Engineer: Which surface of the target, a putative reductase from Roseobacteraceae, does this nanobody cover?

The target: MTIVYGLKNCDTCRKAMKSLGEVDFVDVRNTGVPEEILNSAYEQFQDSLVNKRSTTWRNLGEDEREEAPISLLMRHPTLMKRPLIEQDGKFFLGWTKEIEAELT

The starting binder: QVQLVESGGGLVQAGGSLRLSCAASGFTVSNRYAAWYRQAPGKEREWVAAIRPSGGTTKYADSVKGRFTISRDNAKNTVYLQMNSLKPEDTAVYYCYVIYRQGYWGQGTQVTVSA

Modelled complex:
């Protein structure tokens, strides 16, 4: 069972889903990422989970940028790097040749 | 069409128990991510418990650990939240959330815990 957390208009997310085939997809803008998924992903990826190149990051106030990462990601789900992929209880972040080789 | 219908809420005294049910139709809940959230008046919706796909690993918010249990019954296509040792602070509308191709929310069931 594979779940992809991302955005419908994200090219990397679309590429991942095309290669993975039939998967469940969570549009993080619409429903956010479940808190326990964020906690588990943060344990593995740490600060790498936060996309500081996003428009959302650039629009944050300076005080918001200093918040703890999980609190920030819960209020601003589009700050999470994408796709976040869960397969068989394991997490993968992004879509690289290495990730594709392992998941397909 | 996909539907999630919560039931089992009600009024209960502190220290009591309730079991919430989330009946799914239009798909099967087996091997799906499912969770319970709650929203108290004037507060943001908060995550309570989750059961993951494959293997059924469960996770709980700190405020409910040891008191609440999430489970599912694949034969009845239903996700449950067993709530024990209820406190007034548990008063909220409880929502079921399931991922099947996308995330779906139920309509919610009210739980009221009196002192």
């Amino acid at each position: 069972m594979t779940i992809v957390y991302g955005l419908k208009n994200c090219d990397t997310c679309r590429k991942a889903m095309k290669s993975l085939g039939e998967v469940d997809f969570v549009d993080v803008r619409n429903t956010g990422v479940p808190e326990e998924i964020l906690n588990s992903a943060y344990e593995q990826f740490q600060d790498s989970l936060v996309n500081k190149r996003s428009t959302t990051w650039r629009n944050l106030g300076e005080d918001e940028r200093e918040e703890a990462p999980i609190s920030l990601l819960m209020r601003h789900p589009t700050l999470m790097k994408r796709p976040l992929i869960e397969q068989d209880g394991k997490f993968f972040l992004g879509w690289t040749k290495e990730i594709e080789a392992e998941l397909t | 069409q996909v539907q999630l219908v919560e039931s089992g809420g009600g009024l209960v005294q502190a220290g009591g128990s309730l079991r919430l049910s989330c009946a799914a139709s239009g798909f099967t809940v087996s091997n799906r991510y499912a969770a319970w959230y709650r929203q108290a008046p004037g507060k943001e919706r908060e995550w309570v418990a989750a059961i993951r796909p494959s293997g059924g690993t469960t996770k709980y918010a700190d405020s409910v650990k040891g008191r609440f249990t999430i489970s599912r019954d694949n034969a009845k296509n239903t996700v449950y939240l067993q709530m024990n040792s209820l406190k007034p602070e548990d008063t909220a509308v409880y929502y079921c959330y399931v991922i099947y191709r996308q995330g779906y929310w139920g309509q919610g069931t009210q739980v009221t815990v009196s002192a």

Analyst: It covers the strands carrying Ile3 and Asp24 to Val26, nearby loops, and a helix bearing Glu36 and Ser40, numbering sequentially along each chain. The binder's CDR3 lies along the strands, CDR1 and CDR2 reach the helix and N-terminus, and framework Trp47 rests against the helix. All structures and binding changes here are computed, with none measured in a lab.

Engineer: True or false: P53E+I99L strengthens binding.

Analyst: False; predicted binding gets much weaker, and no reliable pose emerges. The binder's Pro53 had rested on target Met1, and its Ile99 on target Ile3, Asp24 and Val26. Added charge or altered branching could spoil that fit.

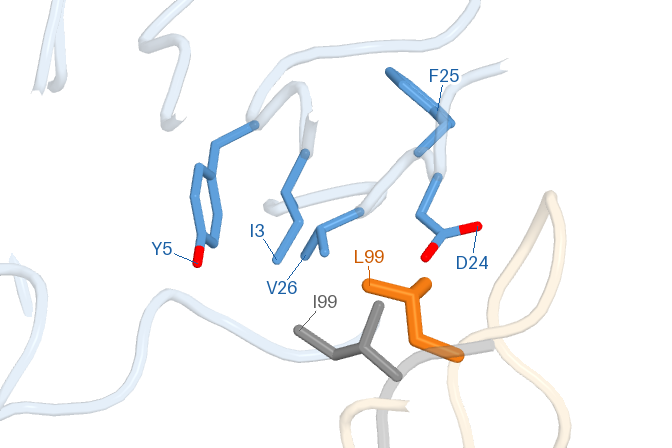
I99L beside target Ile3, Asp24 and Val26, with the old side chain gray, the new one orange and target residues blue. These views use one predicted model apiece and draw its polar contacts as dashes; a bond that most other predictions lack is treated as absent in the text.

Engineer: Does N31G+Y33F strengthen the binder's hold?

Analyst: No, modelled binding weakens and the pose becomes uncertain. Asn31 only grazed target Met1, but Tyr33 lay against target Pro34, Glu36 and Ile37, hydrogen-bonding to Glu36. Phenylalanine lacks the hydroxyl, a plausible cost, though glycine may also loosen the loop.

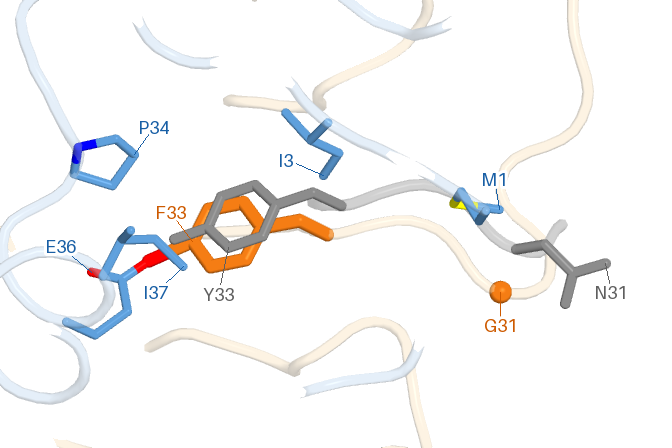
N31G+Y33F with target Met1, Pro34, Glu36 and Ile37.

Engineer: What happens to affinity with Y97R?

Analyst: Predicted affinity falls sharply, with no dependable placement. Tyr97 brushed target Val26, Thr31 and Pro34, an uncharged patch that probably suits a ring better than a charge.

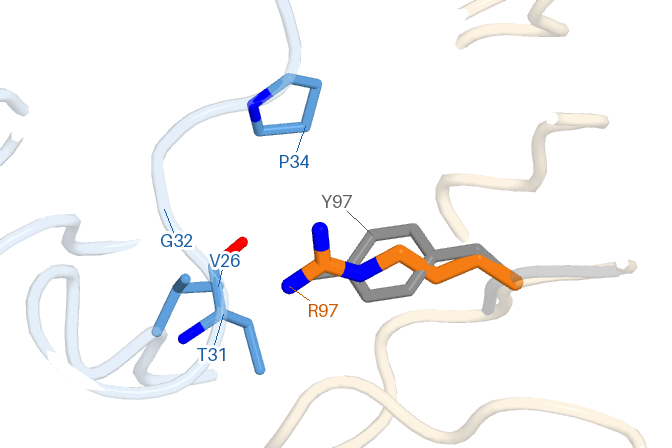
Y97R laid onto the earlier pose, near target Val26, Thr31 and Pro34.

Engineer: True or false: P53K improves binding.

Analyst: False; computed binding is far weaker, and the pose is unresolved. Lysine replaces the compact ring that met target Met1, so I suspect proline's shape or backbone rigidity matters.

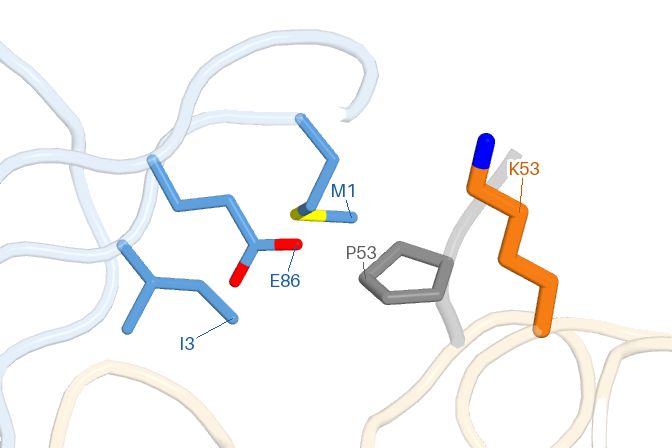
P53K near target Met1, Ile3 and Glu86.

Engineer: Does R52K+Y100H tighten the grip?

Analyst: No, the predicted grip is much weaker, with no trustworthy pose. Arg52 made a salt bridge to target Glu36 and a hydrogen bond to Ser40, while Tyr100 skimmed target Asp24. Lysine may be unable to serve both partners, but either edit could be responsible.

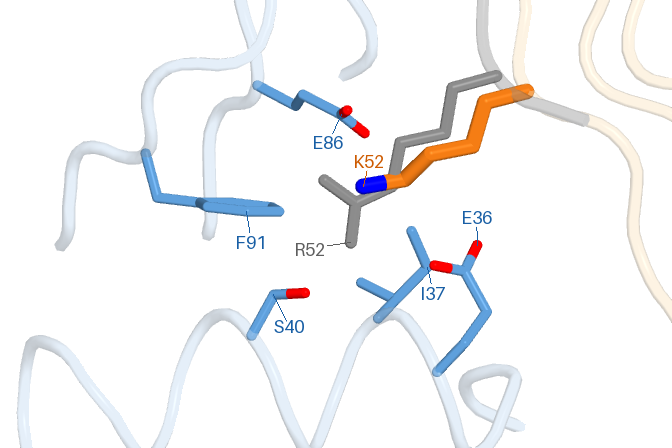
R52K near target Glu36, Ile37 and Ser40.

Engineer: How does affinity respond to N31R+G103A?

Analyst: Predicted affinity rises, and this becomes the working design. Arg31 grazes target Met1 as asparagine did. Ala103 keeps a light touch on target Thr31 and adds one on Phe25. Such small differences don't clearly explain the gain.

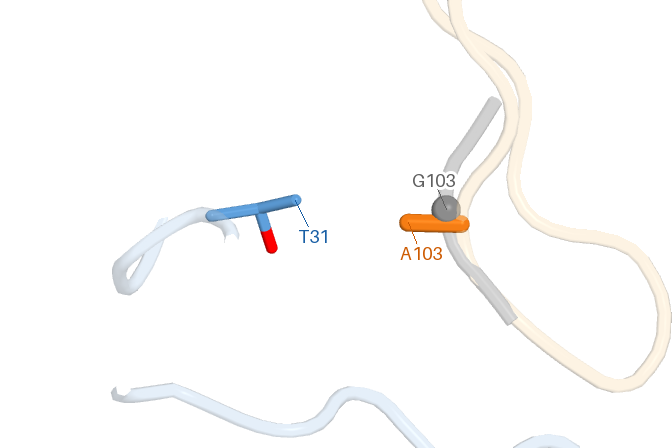
G103A beside target Thr31.

Engineer: True or false: Y100Q+Q102A strengthens binding.

Analyst: False; modelled binding drops steeply, leaving no convincing pose. Tyr100 and Gln102 had only brushed target Asp24 and Phe25, respectively, so the contacts explain little.

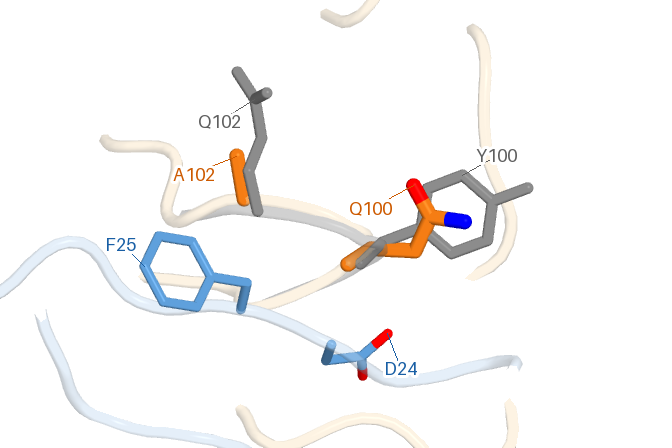
Y100Q+Q102A near target Asp24 and Phe25.

Engineer: Does G56D+Y97W strengthen the hold?

Analyst: Yes, predicted binding improves, and both edits join the working design. Tyr97 was by now resting only on target Pro34, whereas Trp97 spans Val26, Thr31 and Pro34. Position 56 makes no lasting contact either way. The broader ring is the likelier cause, though this round doesn't isolate it.

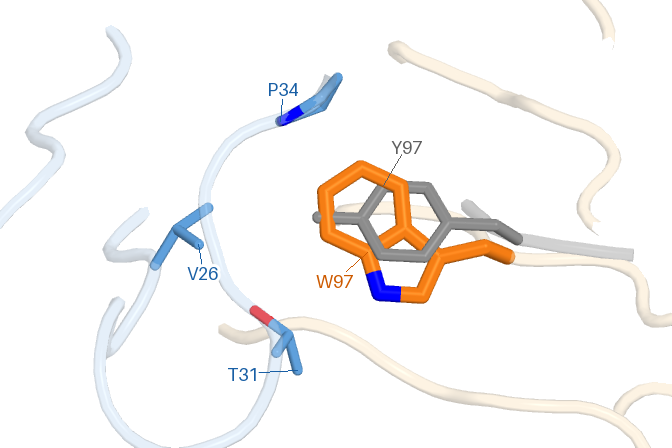
Y97W beside target Val26, Thr31 and Pro34.

Engineer: What happens to affinity with R31V+W97R?

Analyst: Computed affinity falls a long way, and the placement is uncertain. Arg31 hardly met target Met1, but Trp97 covered the target's Val26 to Pro34 patch. The loss echoes the earlier arginine at 97.

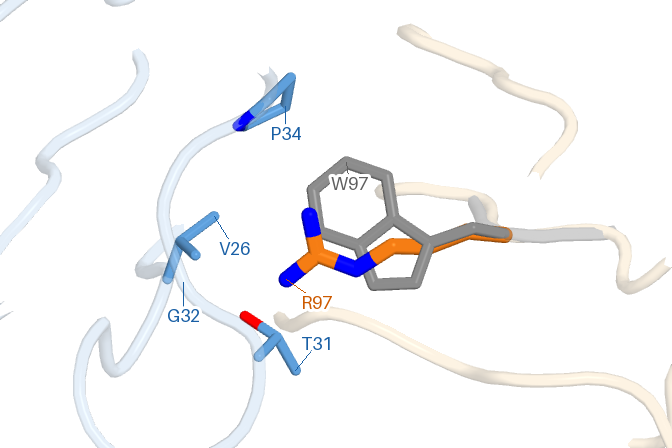
W97R laid onto the earlier pose, near target Val26, Thr31 and Pro34.

Engineer: True or false: R52E+K59R improves binding.

Analyst: False; binding is predicted to be far weaker, without a settled pose. Arg52 and Lys59 both met target Glu36. Glutamate at 52 would swap a salt bridge for likely repulsion, while Arg59's share is unknown.

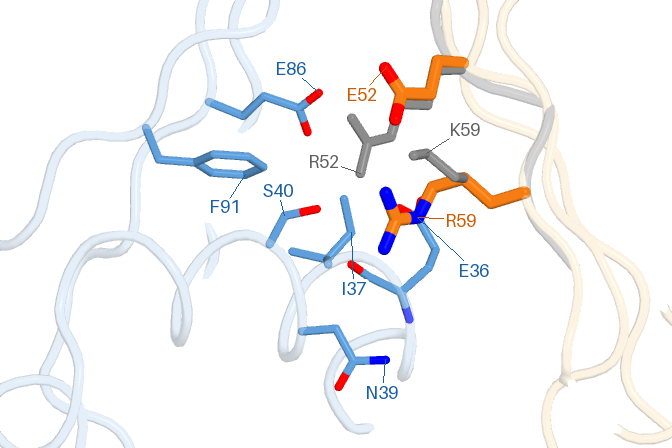
R52E+K59R laid onto the earlier pose, near target Glu36 and Ser40.

Engineer: Does R101P strengthen the hold?

Analyst: No, modelled binding weakens greatly, and no reliable pose remains. Arg101's backbone hydrogen-bonded to target Asp24 and the backbone of Phe25. Proline lacks an amide hydrogen and constrains the chain, probably disrupting that pairing.

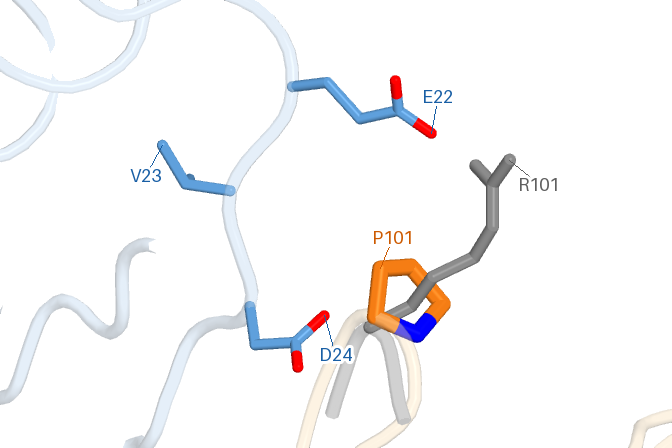
R101P near target Glu22, Val23 and Asp24.

Engineer: What does R31V+R101K do to affinity?

Analyst: Predicted affinity falls sharply, although Val31 still grazes target Met1 and Lys101 keeps the backbone bonds. Elsewhere, the binder's Tyr33 and Ala50 stop packing against target Glu36, and its Arg52 loses target Ser40 while gaining a salt bridge to Glu86. The binder seems to shift on the helix.

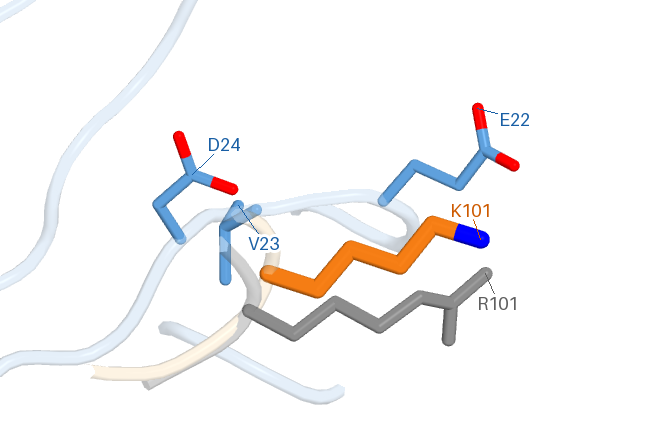
R101K near target Glu22, Val23 and Asp24.

Engineer: True or false: S54V strengthens binding.

Analyst: True, predicted binding improves, and Val54 enters the working design. Serine had no stable contact, whereas valine leans on target Asp88, apparently extending the interface with a little nonpolar bulk.

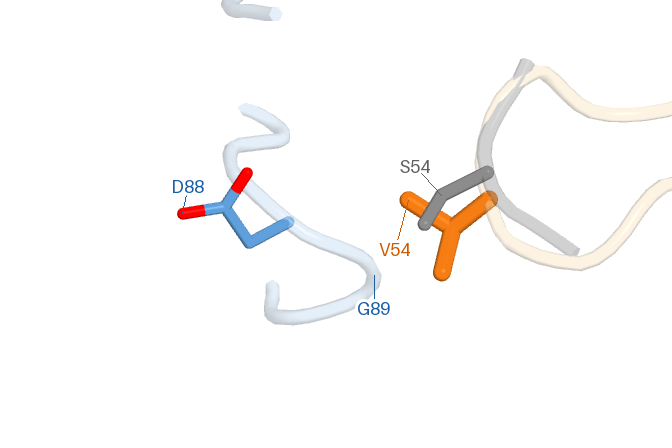
S54V beside target Asp88 and Gly89.

Engineer: Does R32G+R101Y tighten the grip?

Analyst: No, computed binding is much weaker, with the pose in doubt. Arg32 lay against target Met1 and formed a salt bridge with Asp24, and in the working design Arg101 forms another with target Glu22. Removing both charges probably costs attraction to this acidic stretch.

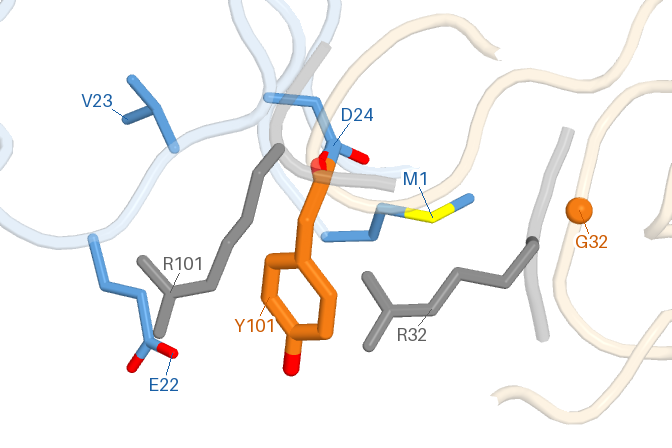
R32G+R101Y near target Met1, Glu22 and Asp24.

Engineer: What happens to affinity with Y100I?

Analyst: Modelled affinity drops steeply. Isoleucine skims target Asp24 just as tyrosine did, though the binder's Ala50 loses contact with target Glu36. That hardly explains so large a change; perhaps the tyrosine supports CDR3's shape.

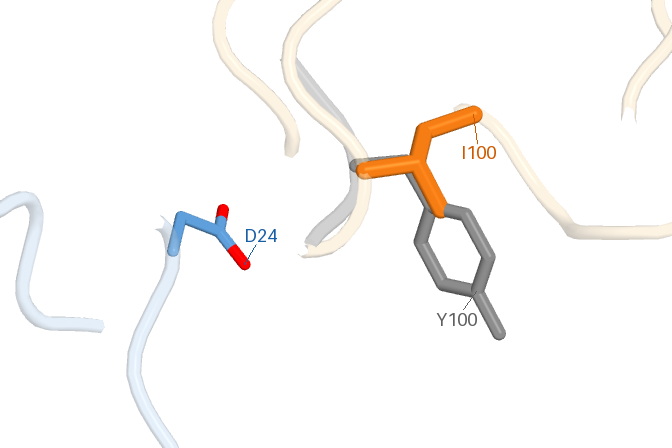
Y100I beside target Asp24.

Engineer: True or false: K59N improves binding.

Analyst: False; predicted binding gets far weaker. Asn59 keeps lysine's packing against target Glu36 and even adds a hydrogen bond. Lysine's charge or reach may be worth more than that bond.

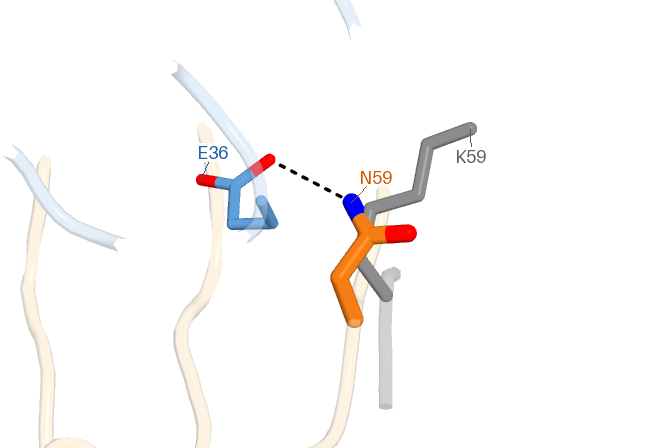
K59N beside target Glu36.

Engineer: Does P53N+W97Y strengthen the hold?

Analyst: No, expected binding weakens. Proline's packing on target Met1 gives way to faint contacts with Met1, Ile3 and Glu86. Tyr97 keeps target Pro34 but loses Val26 and Thr31. Either loss could contribute.

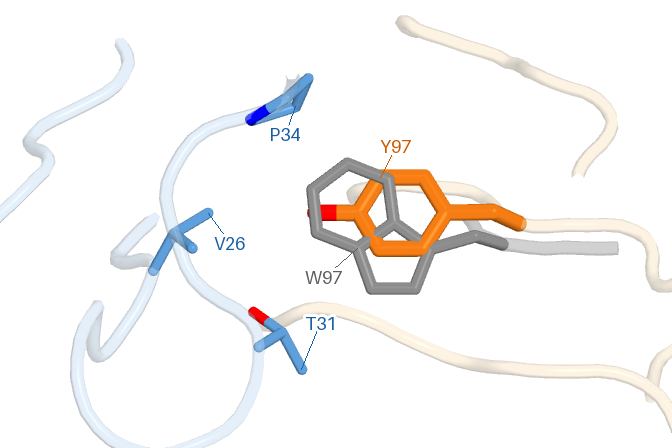
W97Y near target Val26, Thr31 and Pro34.

Engineer: How does affinity respond to R101K+A103T?

Analyst: Predicted affinity holds about steady, so the working design stays. Lys101 keeps the backbone bonds but loses the salt bridge to target Glu22. Thr103 trades light contacts with target Phe25 and Thr31 for packing on Val26. The binder's Trp97 loses Val26, and its Pro53 loses target Met1. Lysine looks tolerable here, casting suspicion on R31V in the earlier pairing, though the backgrounds differ.

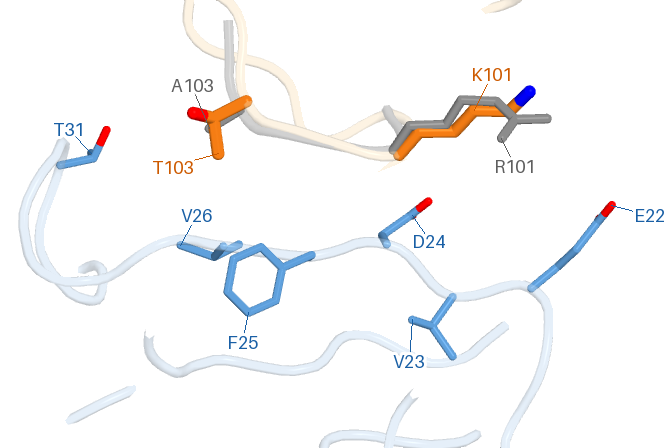
R101K+A103T near target Glu22, Asp24, Phe25, Val26 and Thr31.

Engineer: True or false: Y33F+K59R strengthens binding.

Analyst: False; modelled binding is far weaker, with no credible pose. Tyr33 hydrogen-bonded to target Glu36 and Lys59 lay against it. Both edits may disturb that cluster, but neither appears alone in any round.

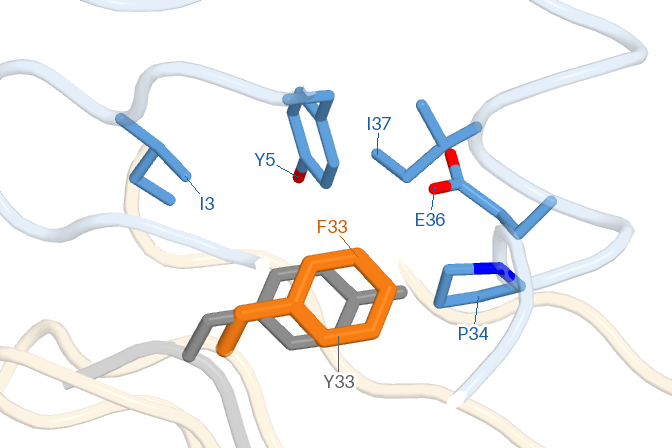
Y33F near target Pro34, Glu36 and Ile37.

Engineer: Which design comes out best overall?

Analyst: The one carrying N31R+S54V+G56D+Y97W+G103A. It is predicted to bind far better than the start, with a confidently modelled interface.

Its sequence: QVQLVESGGGLVQAGGSLRLSCAASGFTVSRRYAAWYRQAPGKEREWVAAIRPVGDTTKYADSVKGRFTISRDNAKNTVYLQMNSLKPEDTAVYYCWVIYRQAYWGQGTQVTVSA

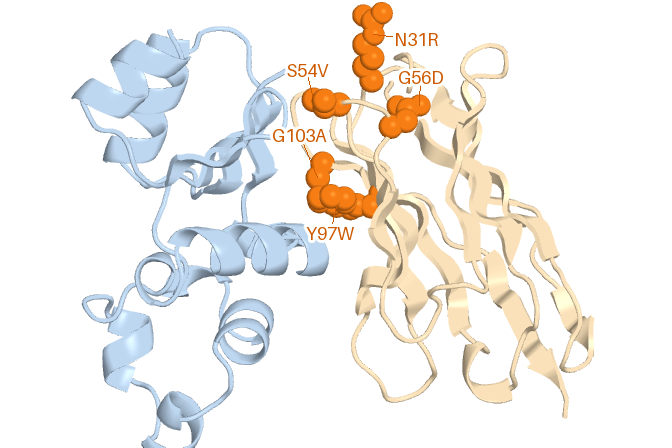
The final complex, with the target pale blue, the binder pale orange and side chains changed from the start as orange spheres.

Engineer: So what does this target want from a binder?

Analyst: The predictions favor positive charges and hydrogen-bond donors facing its acidic residues. The binder's Tyr33, Arg52 and Lys59 surround target Glu36, supported by Trp47 and Ala50, while binder Arg32 pairs with target Asp24. Position 101 should keep a backbone able to bond with target Asp24 and Phe25, preferably with a basic side chain.

They also favor fitted nonpolar groups: binder Trp97 over target Val26, Thr31 and Pro34, Ile99 against target Ile3 and Val26, Pro53 on target Met1, and Val54 on target Asp88. They disfavor arginine at binder position 97, lysine at 53, proline at 101, asparagine at 59 and replacing Tyr100 despite its slight contact. The case for keeping binder Arg32, Tyr33, Arg52 and Ile99 is less direct, since each changes only alongside another edit.